Biochemist: A proline in a loop of our target, an ABM domain-containing protein, meets both helices of this minibinder.

The target sequence is MAFIQIIEGRTSHFDEMKALTEEFEGQDLGGHTLRRSIRTRDRDDPSRFMVIVFFDSYESAMENSNLPETNEFSQKMMALVDGPPTFHNLDVVEDKTF

The starting binder is MSELEEKKELVKAIKEIKSKIQEPYDEKVEEVEKILESGDDSPESKKRYKKLMATIFVMQKKLNMLQMEIVELEREIEELLQ

Co-folded model of the target and the binder:
């Protein structure tokens, strides 16, 4: 079943984070494990971000997490965040478009 | 030992391992938060912050992996009880 990971945190380097994320997503993403990514900035607190990442399954997310490219990306990201990010691992129980 | 009993024992073991990592992880996160809150910009604090963040990354990855394993095993247990 579809799986979502939400990564939330704070940054004073939002443009650099965006550039790094775009570089990573422009590369080979582990043979199509990643389906969609939404990057957001909080309207009330512009230093606060959430990235919503969509996978086909929990297993696909685990495969992606174990890729060397993903590890390298995450390490670079740690230099750009203000404190450790929080991860939310979510099963999609209902997905509707109106 | 049954499949159900084996999975239950494995979940218990993984939760115990996760708990032992969680406490020092929480302490390191708290220390990083204090550095950020204080605004201490000294070379010593910058070096400590960088070291803490690297350690936190490794611990967080381990904790996330253990949690995902727990959730998967608990689903398998629930299926066996159905």
């Amino acid at each position: 079943m579809a799986f979502i990971q939400i990564i939330e945190g704070r940054t004073s380097h939002f443009d650099e984070m965006k550039a790094l994320t775009e570089e990573f997503e422009g590369q080979d993403l582990g043979g199509h494990t990643l389906r969609r990514s939404i990057r957001t900035r909080d309207r009330d607190d512009p230093s606060r971000f959430m990235v919503i990442v969509f996978f086909d399954s929990y297993e696909s997310a685990m495969e992606n997490s174990n890729l060397p490219e993903t590890n390298e990306f995450s390490q670079k990201m740690m230099a750009l965040v203000d404190g450790p990010p929080t991860f939310h691992n979510l099963d999609v129980v209902e997905d509707k478009t109106f | 030992m049954s499949e159900l009993e084996e999975k239950k024992e494995l979940v218990k073991a993984i939760k115990e391992i996760k708990s032992k990592i969680q406490e020092p992880y929480d302490e390191k996160v708290e220390e990083v938060e204090k550095i950020l809150e204080s605004g201490d910009d000294s070379p010593e604090s910058k070096k400590r912050y960088k070291k803490l963040m690297a350690t936190i990354f490794v611990m967080q990855k381990k904790l996330n992996m253990l949690q995902m394993e727990i959730v998967e095993l608990e689903r398998e247990i629930e299926e066996l009880l159905q």

What kind of evidence do we have?

Structural biologist: Every structure and outcome here is computed, and none has been measured at the bench. We compare each mutant with the reference, the best binder so far.

Biochemist: Binder Ile56 rests on that proline, Pro84, while Leu10 and Met65 make no lasting contact. Is binding worse or better with L10R, I56V and M65K?

Structural biologist: Better, by prediction, so this becomes the reference. Val56 keeps target Pro84, Arg10 stays free, and Lys65 now lies against target Met62. That added packing may help, though no mutation is tested alone.

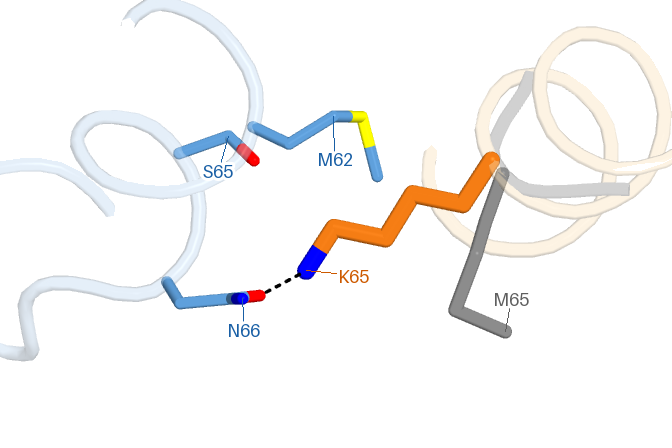
M65K beside target Met62, Ser65 and Asn66, with the old side chain gray, the new one orange and target residues blue. The close-ups each come from a single predicted structure, whose polar contacts are dashed; the text goes by what most predictions agree on, which may be fewer bonds.

Biochemist: Binder Phe57 touches target Ser74, Gln75 and Met78; Gln60 touches target Phe87 and hydrogen-bonds to the Pro85 backbone. What do F57H and Q60M do to affinity?

Structural biologist: Nothing meaningful in the model; the reference stays. His57 adds a hydrogen bond to target Ser74, while Met60 trades its backbone bond for packing. Gains and losses may cancel.

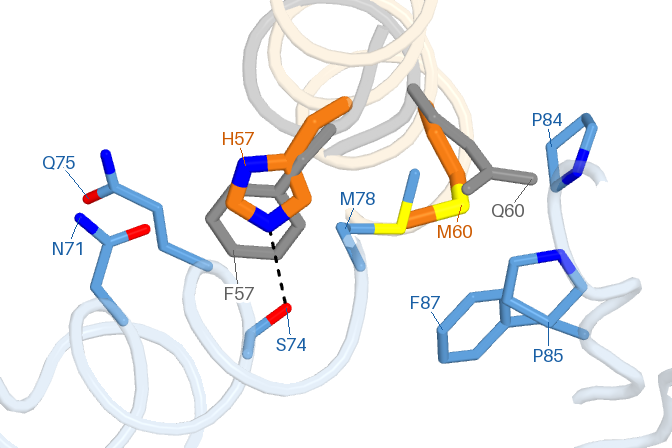
F57H and Q60M near target Ser74, Met78, Pro85 and Phe87.

Biochemist: Briefly, Q60A, removing that same glutamine, plus R75K, where the arginine forms a salt bridge with target Asp91?

Structural biologist: Predicted binding improves, and both carry forward. Lys75 keeps the bridge and Ala60 only grazes target Phe87. Binder Phe57 now reaches target Pro85, and Asn64 reaches Phe87, so a smaller residue 60 may let its neighbours settle in.

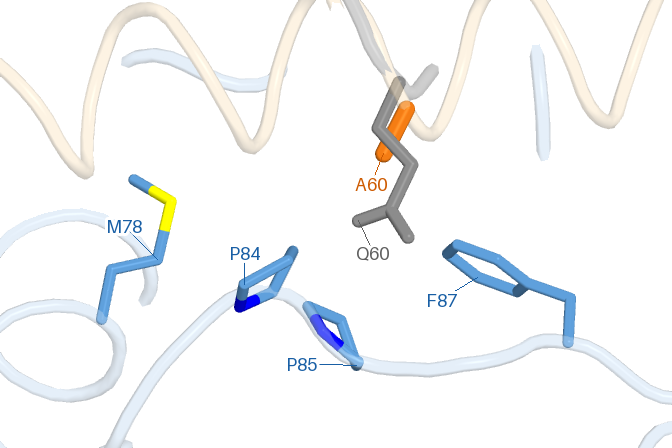
Q60A near target Met78, Pro84, Pro85 and Phe87.

Biochemist: Binder Leu36 leans on target Asp82, and Ala60 skims Phe87. Worse or better with L36N and A60V?

Structural biologist: Neither; predicted binding is about level, so we keep the reference. Val60 contacts target Pro84 and Phe87, but Asn36 hardly reaches Asp82, perhaps offsetting that gain.

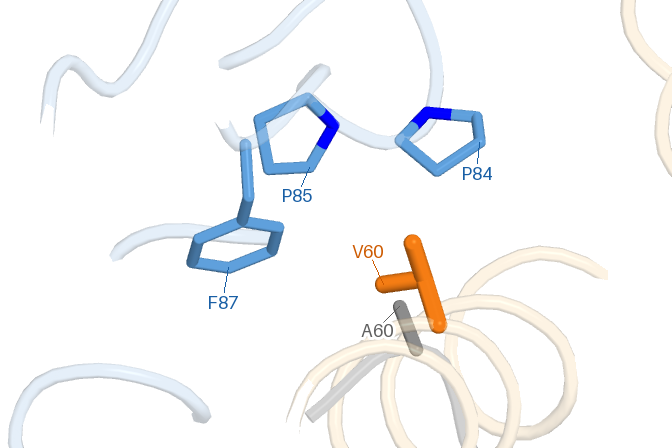
A60V near target Pro84, Pro85 and Phe87.

Biochemist: Binder Val29 touches target Pro84, and Tyr49 hydrogen-bonds to the target backbone at Val81 and Gly83. What do V29A and Y49H do to affinity?

Structural biologist: They raise it in the prediction, giving a new reference. Ala29 retains Pro84, His49 bonds to the backbone of target Asp82, and binder Met53 gains Val81 and Asp82. The shorter side chains plausibly fit this loop more closely.

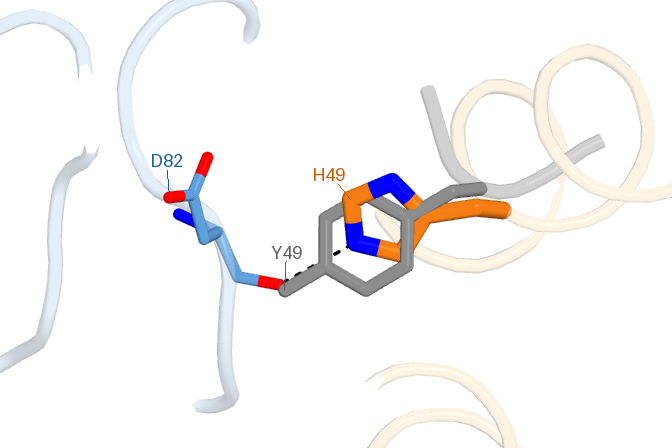
Y49H beside target Asp82, with the old binder laid onto the new pose.

Biochemist: Binder Ile21 has no stable partner; Phe57 now covers target Ser74, Met78, Val81 and Pro85. Briefly, I21T with F57W?

Structural biologist: No real computed effect, so neither is kept. Thr21 stays free, while Trp57 hydrogen-bonds to target Ser74 and adds Met77. Phenylalanine apparently covers this patch well enough.

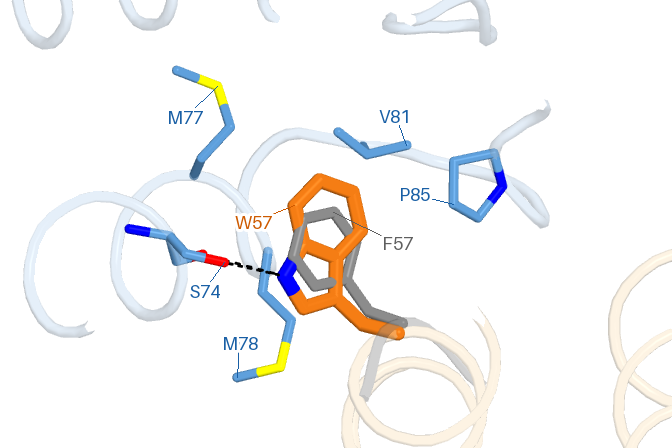
F57W among target Ser74, Met77, Met78, Val81 and Pro85.

Biochemist: Binder His49 holds target Asp82; Lys65 touches target Met62 and hydrogen-bonds to Asn66. Is binding worse or better with H49M and K65Q?

Structural biologist: Worse, as modelled, and the reference stands. Gln65 keeps both partners, but Met49 lets go and binder Met53 loses target Val81 and Asp82. The likely cost is that methionine's side chain cannot donate histidine's hydrogen bond.

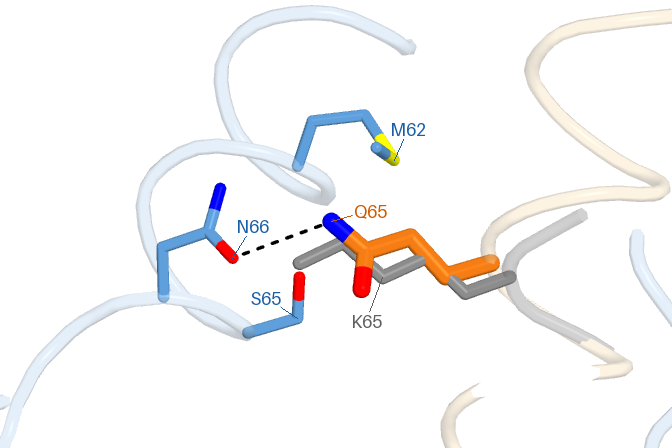
K65Q beside target Met62, Ser65 and Asn66.

Biochemist: Binder Val56 touches target Pro84, Lys61 bonds to target Ser74, and Glu72 lies on target Tyr58 near the like-charged Glu59. What do V56I, K61I and E72F do to affinity?

Structural biologist: They lower predicted affinity and are dropped. Ile56 keeps Pro84 and Phe72 spreads over target Tyr58, Glu59 and Met62. However, Ile61 cannot bond to Ser74, and binder Lys65 loses Met62 and Asn66, which may outweigh relieving the repulsion.

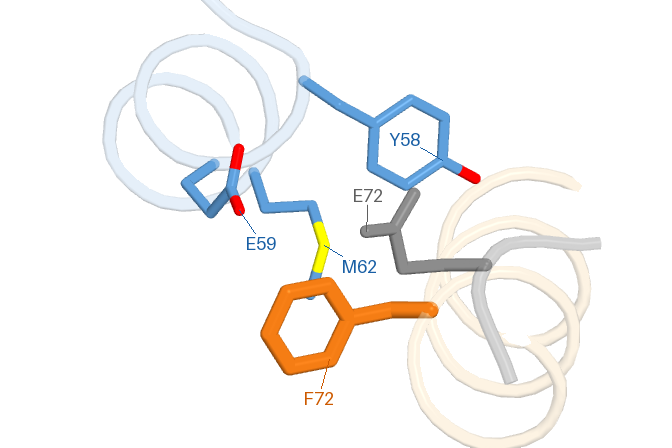
E72F near target Tyr58, Glu59 and Met62.

Biochemist: Binder Glu30 and Glu37 have no persistent target contacts. E30S with E37D, and binding?

Structural biologist: No appreciable effect is predicted, and the reference stays. Neither replacement engages the target, which probably explains it.

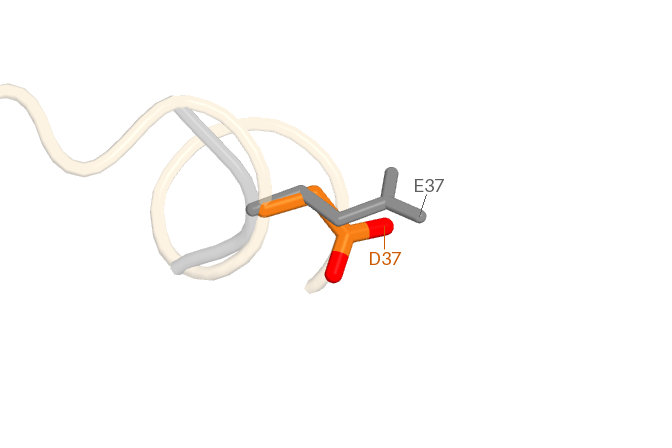
E37D, with no target residue close enough to draw.

Biochemist: Binder Asn64 touches target Phe87 and hydrogen-bonds to Asn89, while Lys65 holds target Met62 and Asn66, and Glu72 meets target Tyr58. Worse or better with N64Y, K65L and E72Y?

Structural biologist: Far worse in the prediction, so all are discarded. No reliable bound arrangement emerges, leaving no contacts to interpret. Tyrosine may be too bulky at 64, but that is conjecture.

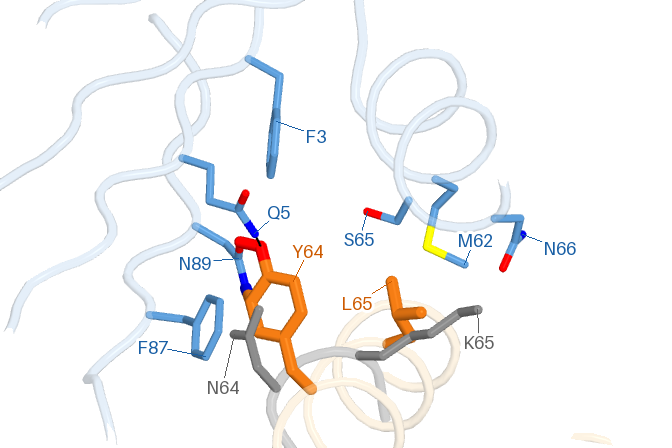
N64Y and K65L with target Met62, Asn66, Phe87 and Asn89.

Biochemist: With binder His49 on target Asp82, and Lys65 on target Met62 and Asn66, what do H49Y and K65F do to affinity?

Structural biologist: They lower computed affinity sharply; the reference holds. Tyr49 returns to the target backbone at Val81 and Gly83, and Phe65 keeps only Met62. Losing the hydrogen bonds to both Asp82 and Asn66 may account for it.

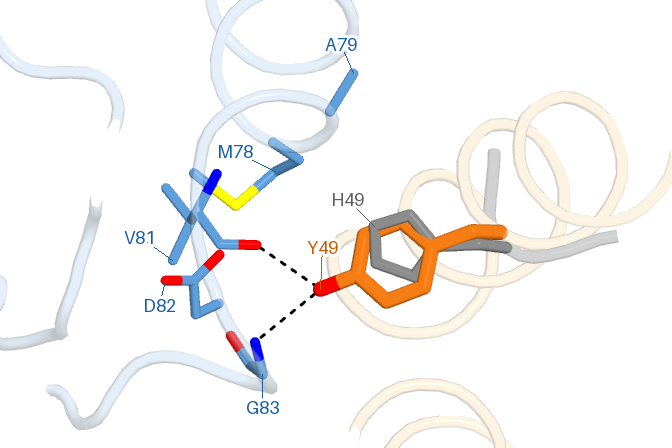
H49Y near target Val81, Asp82 and Gly83, with the old binder laid onto the new pose.

Biochemist: Binder Val32 touches target Pro84, Met53 spans target Val81 to Gly83, and Lys75 pairs with target Asp91. Briefly, V32E, M53R and K75D?

Structural biologist: They impair predicted binding and are not kept. Glu32 bonds to the backbone of target Gly83, and Arg53 forms a salt bridge with target Asp82. But binder His49 loses its hydrogen bond and Asp75 cannot pair with another acid; those losses probably dominate.

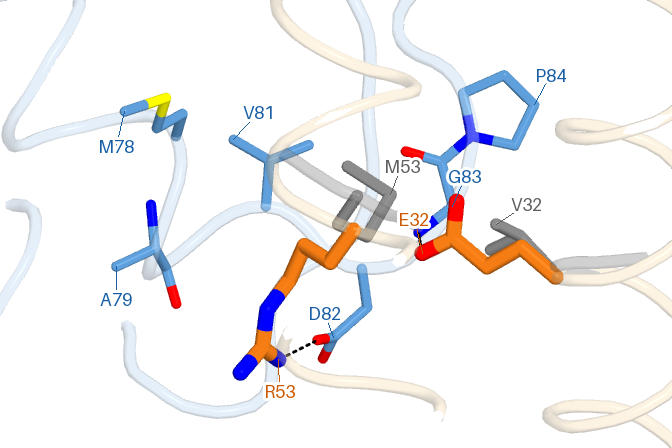
M53R and V32E near target Ala79, Asp82, Gly83 and Pro84.

Biochemist: Binder Leu36, Ala60 and Glu72 rest on target Asp82, Pro85 and Tyr58, respectively. Worse or better with L36Y, A60W and E72F?

Structural biologist: Much worse, by prediction, so the reference stays. The binder cannot be placed with confidence. Tryptophan may overfill position 60, though any of these aromatics could contribute.

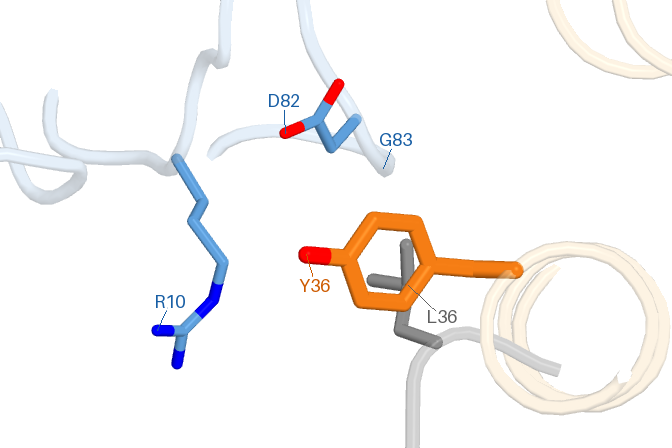
L36Y with target Arg10, Asp82 and Gly83.

Biochemist: Binder Glu72 sits by target Tyr58 and Glu59, and Lys75 bridges to target Asp91. What do E72N and K75R do to affinity?

Structural biologist: Expected affinity holds steady, and neither is adopted. Asn72 keeps Tyr58 and Arg75 keeps the bridge. The repulsion from Glu59 seems to cost little.

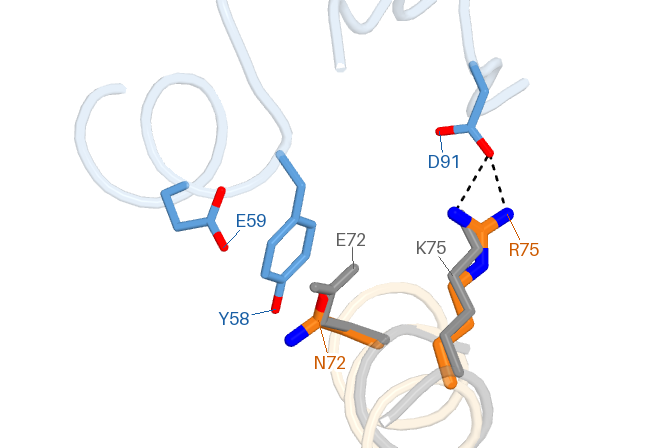
E72N and K75R near target Tyr58, Glu59 and Asp91.

Biochemist: Binder Met53 lines the target loop, and Lys61 bonds to target Ser74. M53N with K61Y, and binding?

Structural biologist: Essentially no modelled effect, so the reference remains. Asn53 bonds to the target backbone at Val81; Tyr61 does so at Ser65 and touches target Phe87. These contacts may substitute for those lost.

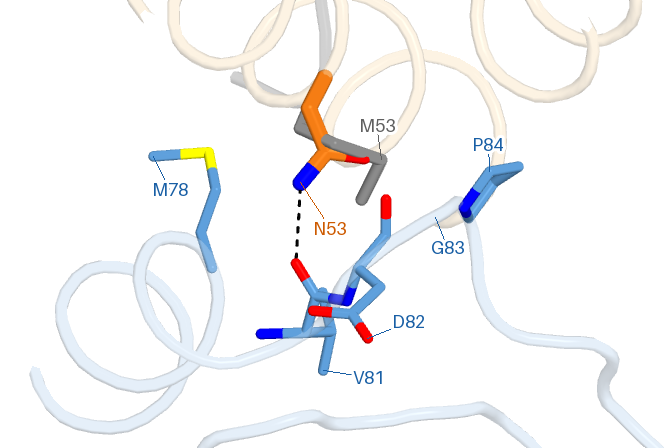
M53N near target Val81, Asp82 and Gly83.

Biochemist: Binder Ala29 touches target Pro84, and Met53 covers target Val81 to Gly83. Is binding worse or better with A29G and M53L?

Structural biologist: Far worse, as computed, and both are dropped. Gly29 loses Pro84, Leu53 misses Val81, and binder His49 comes off target Asp82. Glycine may loosen the helix, and branched leucine may fit the loop poorly.

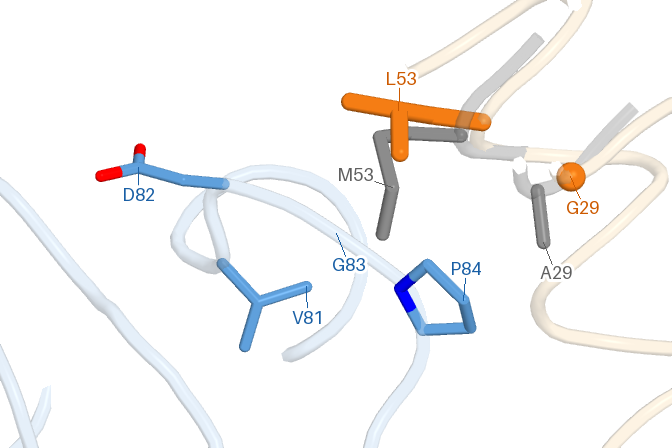
M53L and A29G near target Val81, Asp82, Gly83 and Pro84.

Biochemist: Binder Asn64 meets target Phe87 and Asn89; Met68 nestles among target Phe3, Tyr58, Met62 and Asn89; Glu72 also touches Tyr58. What do N64Y, M68F and E72N do to affinity?

Structural biologist: They lower it greatly in the prediction, so none is kept. There is no trustworthy pose to explain why. E72N is tolerated in another mutant, so crowding at 64 or 68 is my suspicion.

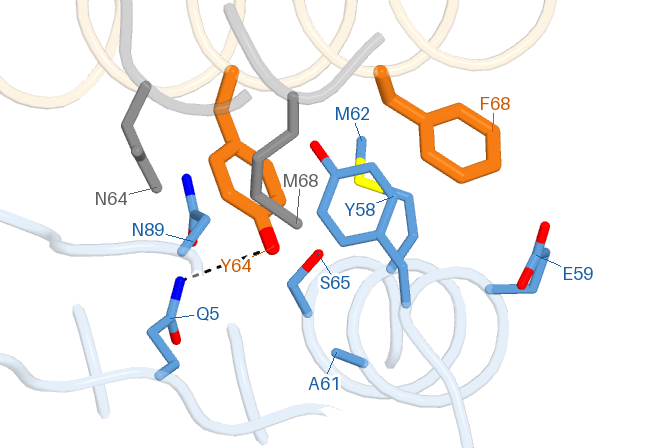
M68F and N64Y with target Gln5, Tyr58, Met62 and Asn89.

Biochemist: Binder Tyr25 brushes target Pro84 and Pro85, while Phe57 covers target Ser74, Met78, Val81 and Pro85. Briefly, Y25F with F57N?

Structural biologist: Predicted binding suffers, and the reference stands. Phe25 settles on Pro84, but Asn57 keeps only Met78, adding a backbone hydrogen bond there. A small amide probably cannot replace a ring on this largely nonpolar patch.

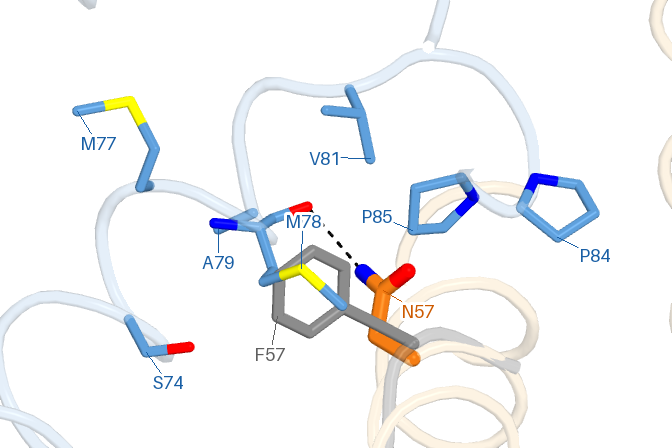
F57N among target Ser74, Met78, Val81 and Pro85.

Biochemist: Which binder comes out best overall?

Structural biologist: The one carrying L10R, V29A, Y49H, I56V, Q60A, M65K and R75K. It is predicted to bind far better than the start, with a confidently modelled interface.

Its sequence is MSELEEKKERVKAIKEIKSKIQEPYDEKAEEVEKILESGDDSPESKKRHKKLMATVFVMAKKLNKLQMEIVELEKEIEELLQ

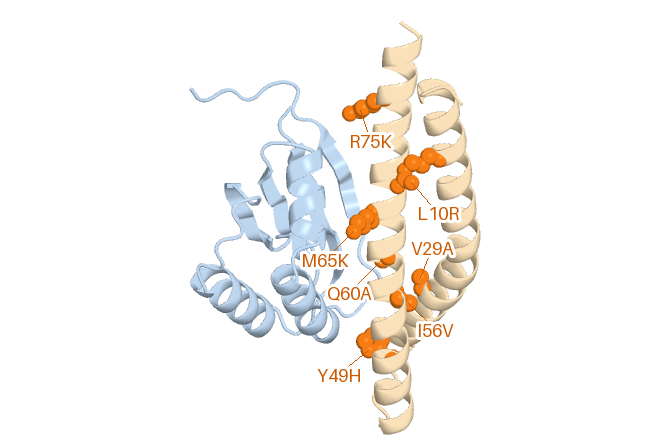
The final complex, with the target pale blue, the binder pale orange and side chains that differ from the start as orange spheres.

Biochemist: So what does this target want from a binder?

Structural biologist: The mutations come in groups, so individual preferences are inferences. The predictions favor a close fit around the target loop from Val81 to Pro85: compact nonpolar side chains at binder positions 29, 56 and 60, an aromatic ring at 57, and His49 bonding to the backbone of target Asp82.

Further along, they favor binder Asn64 against target Phe87 and Asn89, Lys65 against target Met62 and Asn66, flexible Met68 by target Tyr58, and either lysine or arginine at 75 for target Asp91.

They argue against glycine at 29, an acid at 75, bulky aromatics at 60, 64 or 68, and giving up the hydrogen bonds from binder His49 and Lys65 for extra nonpolar surface.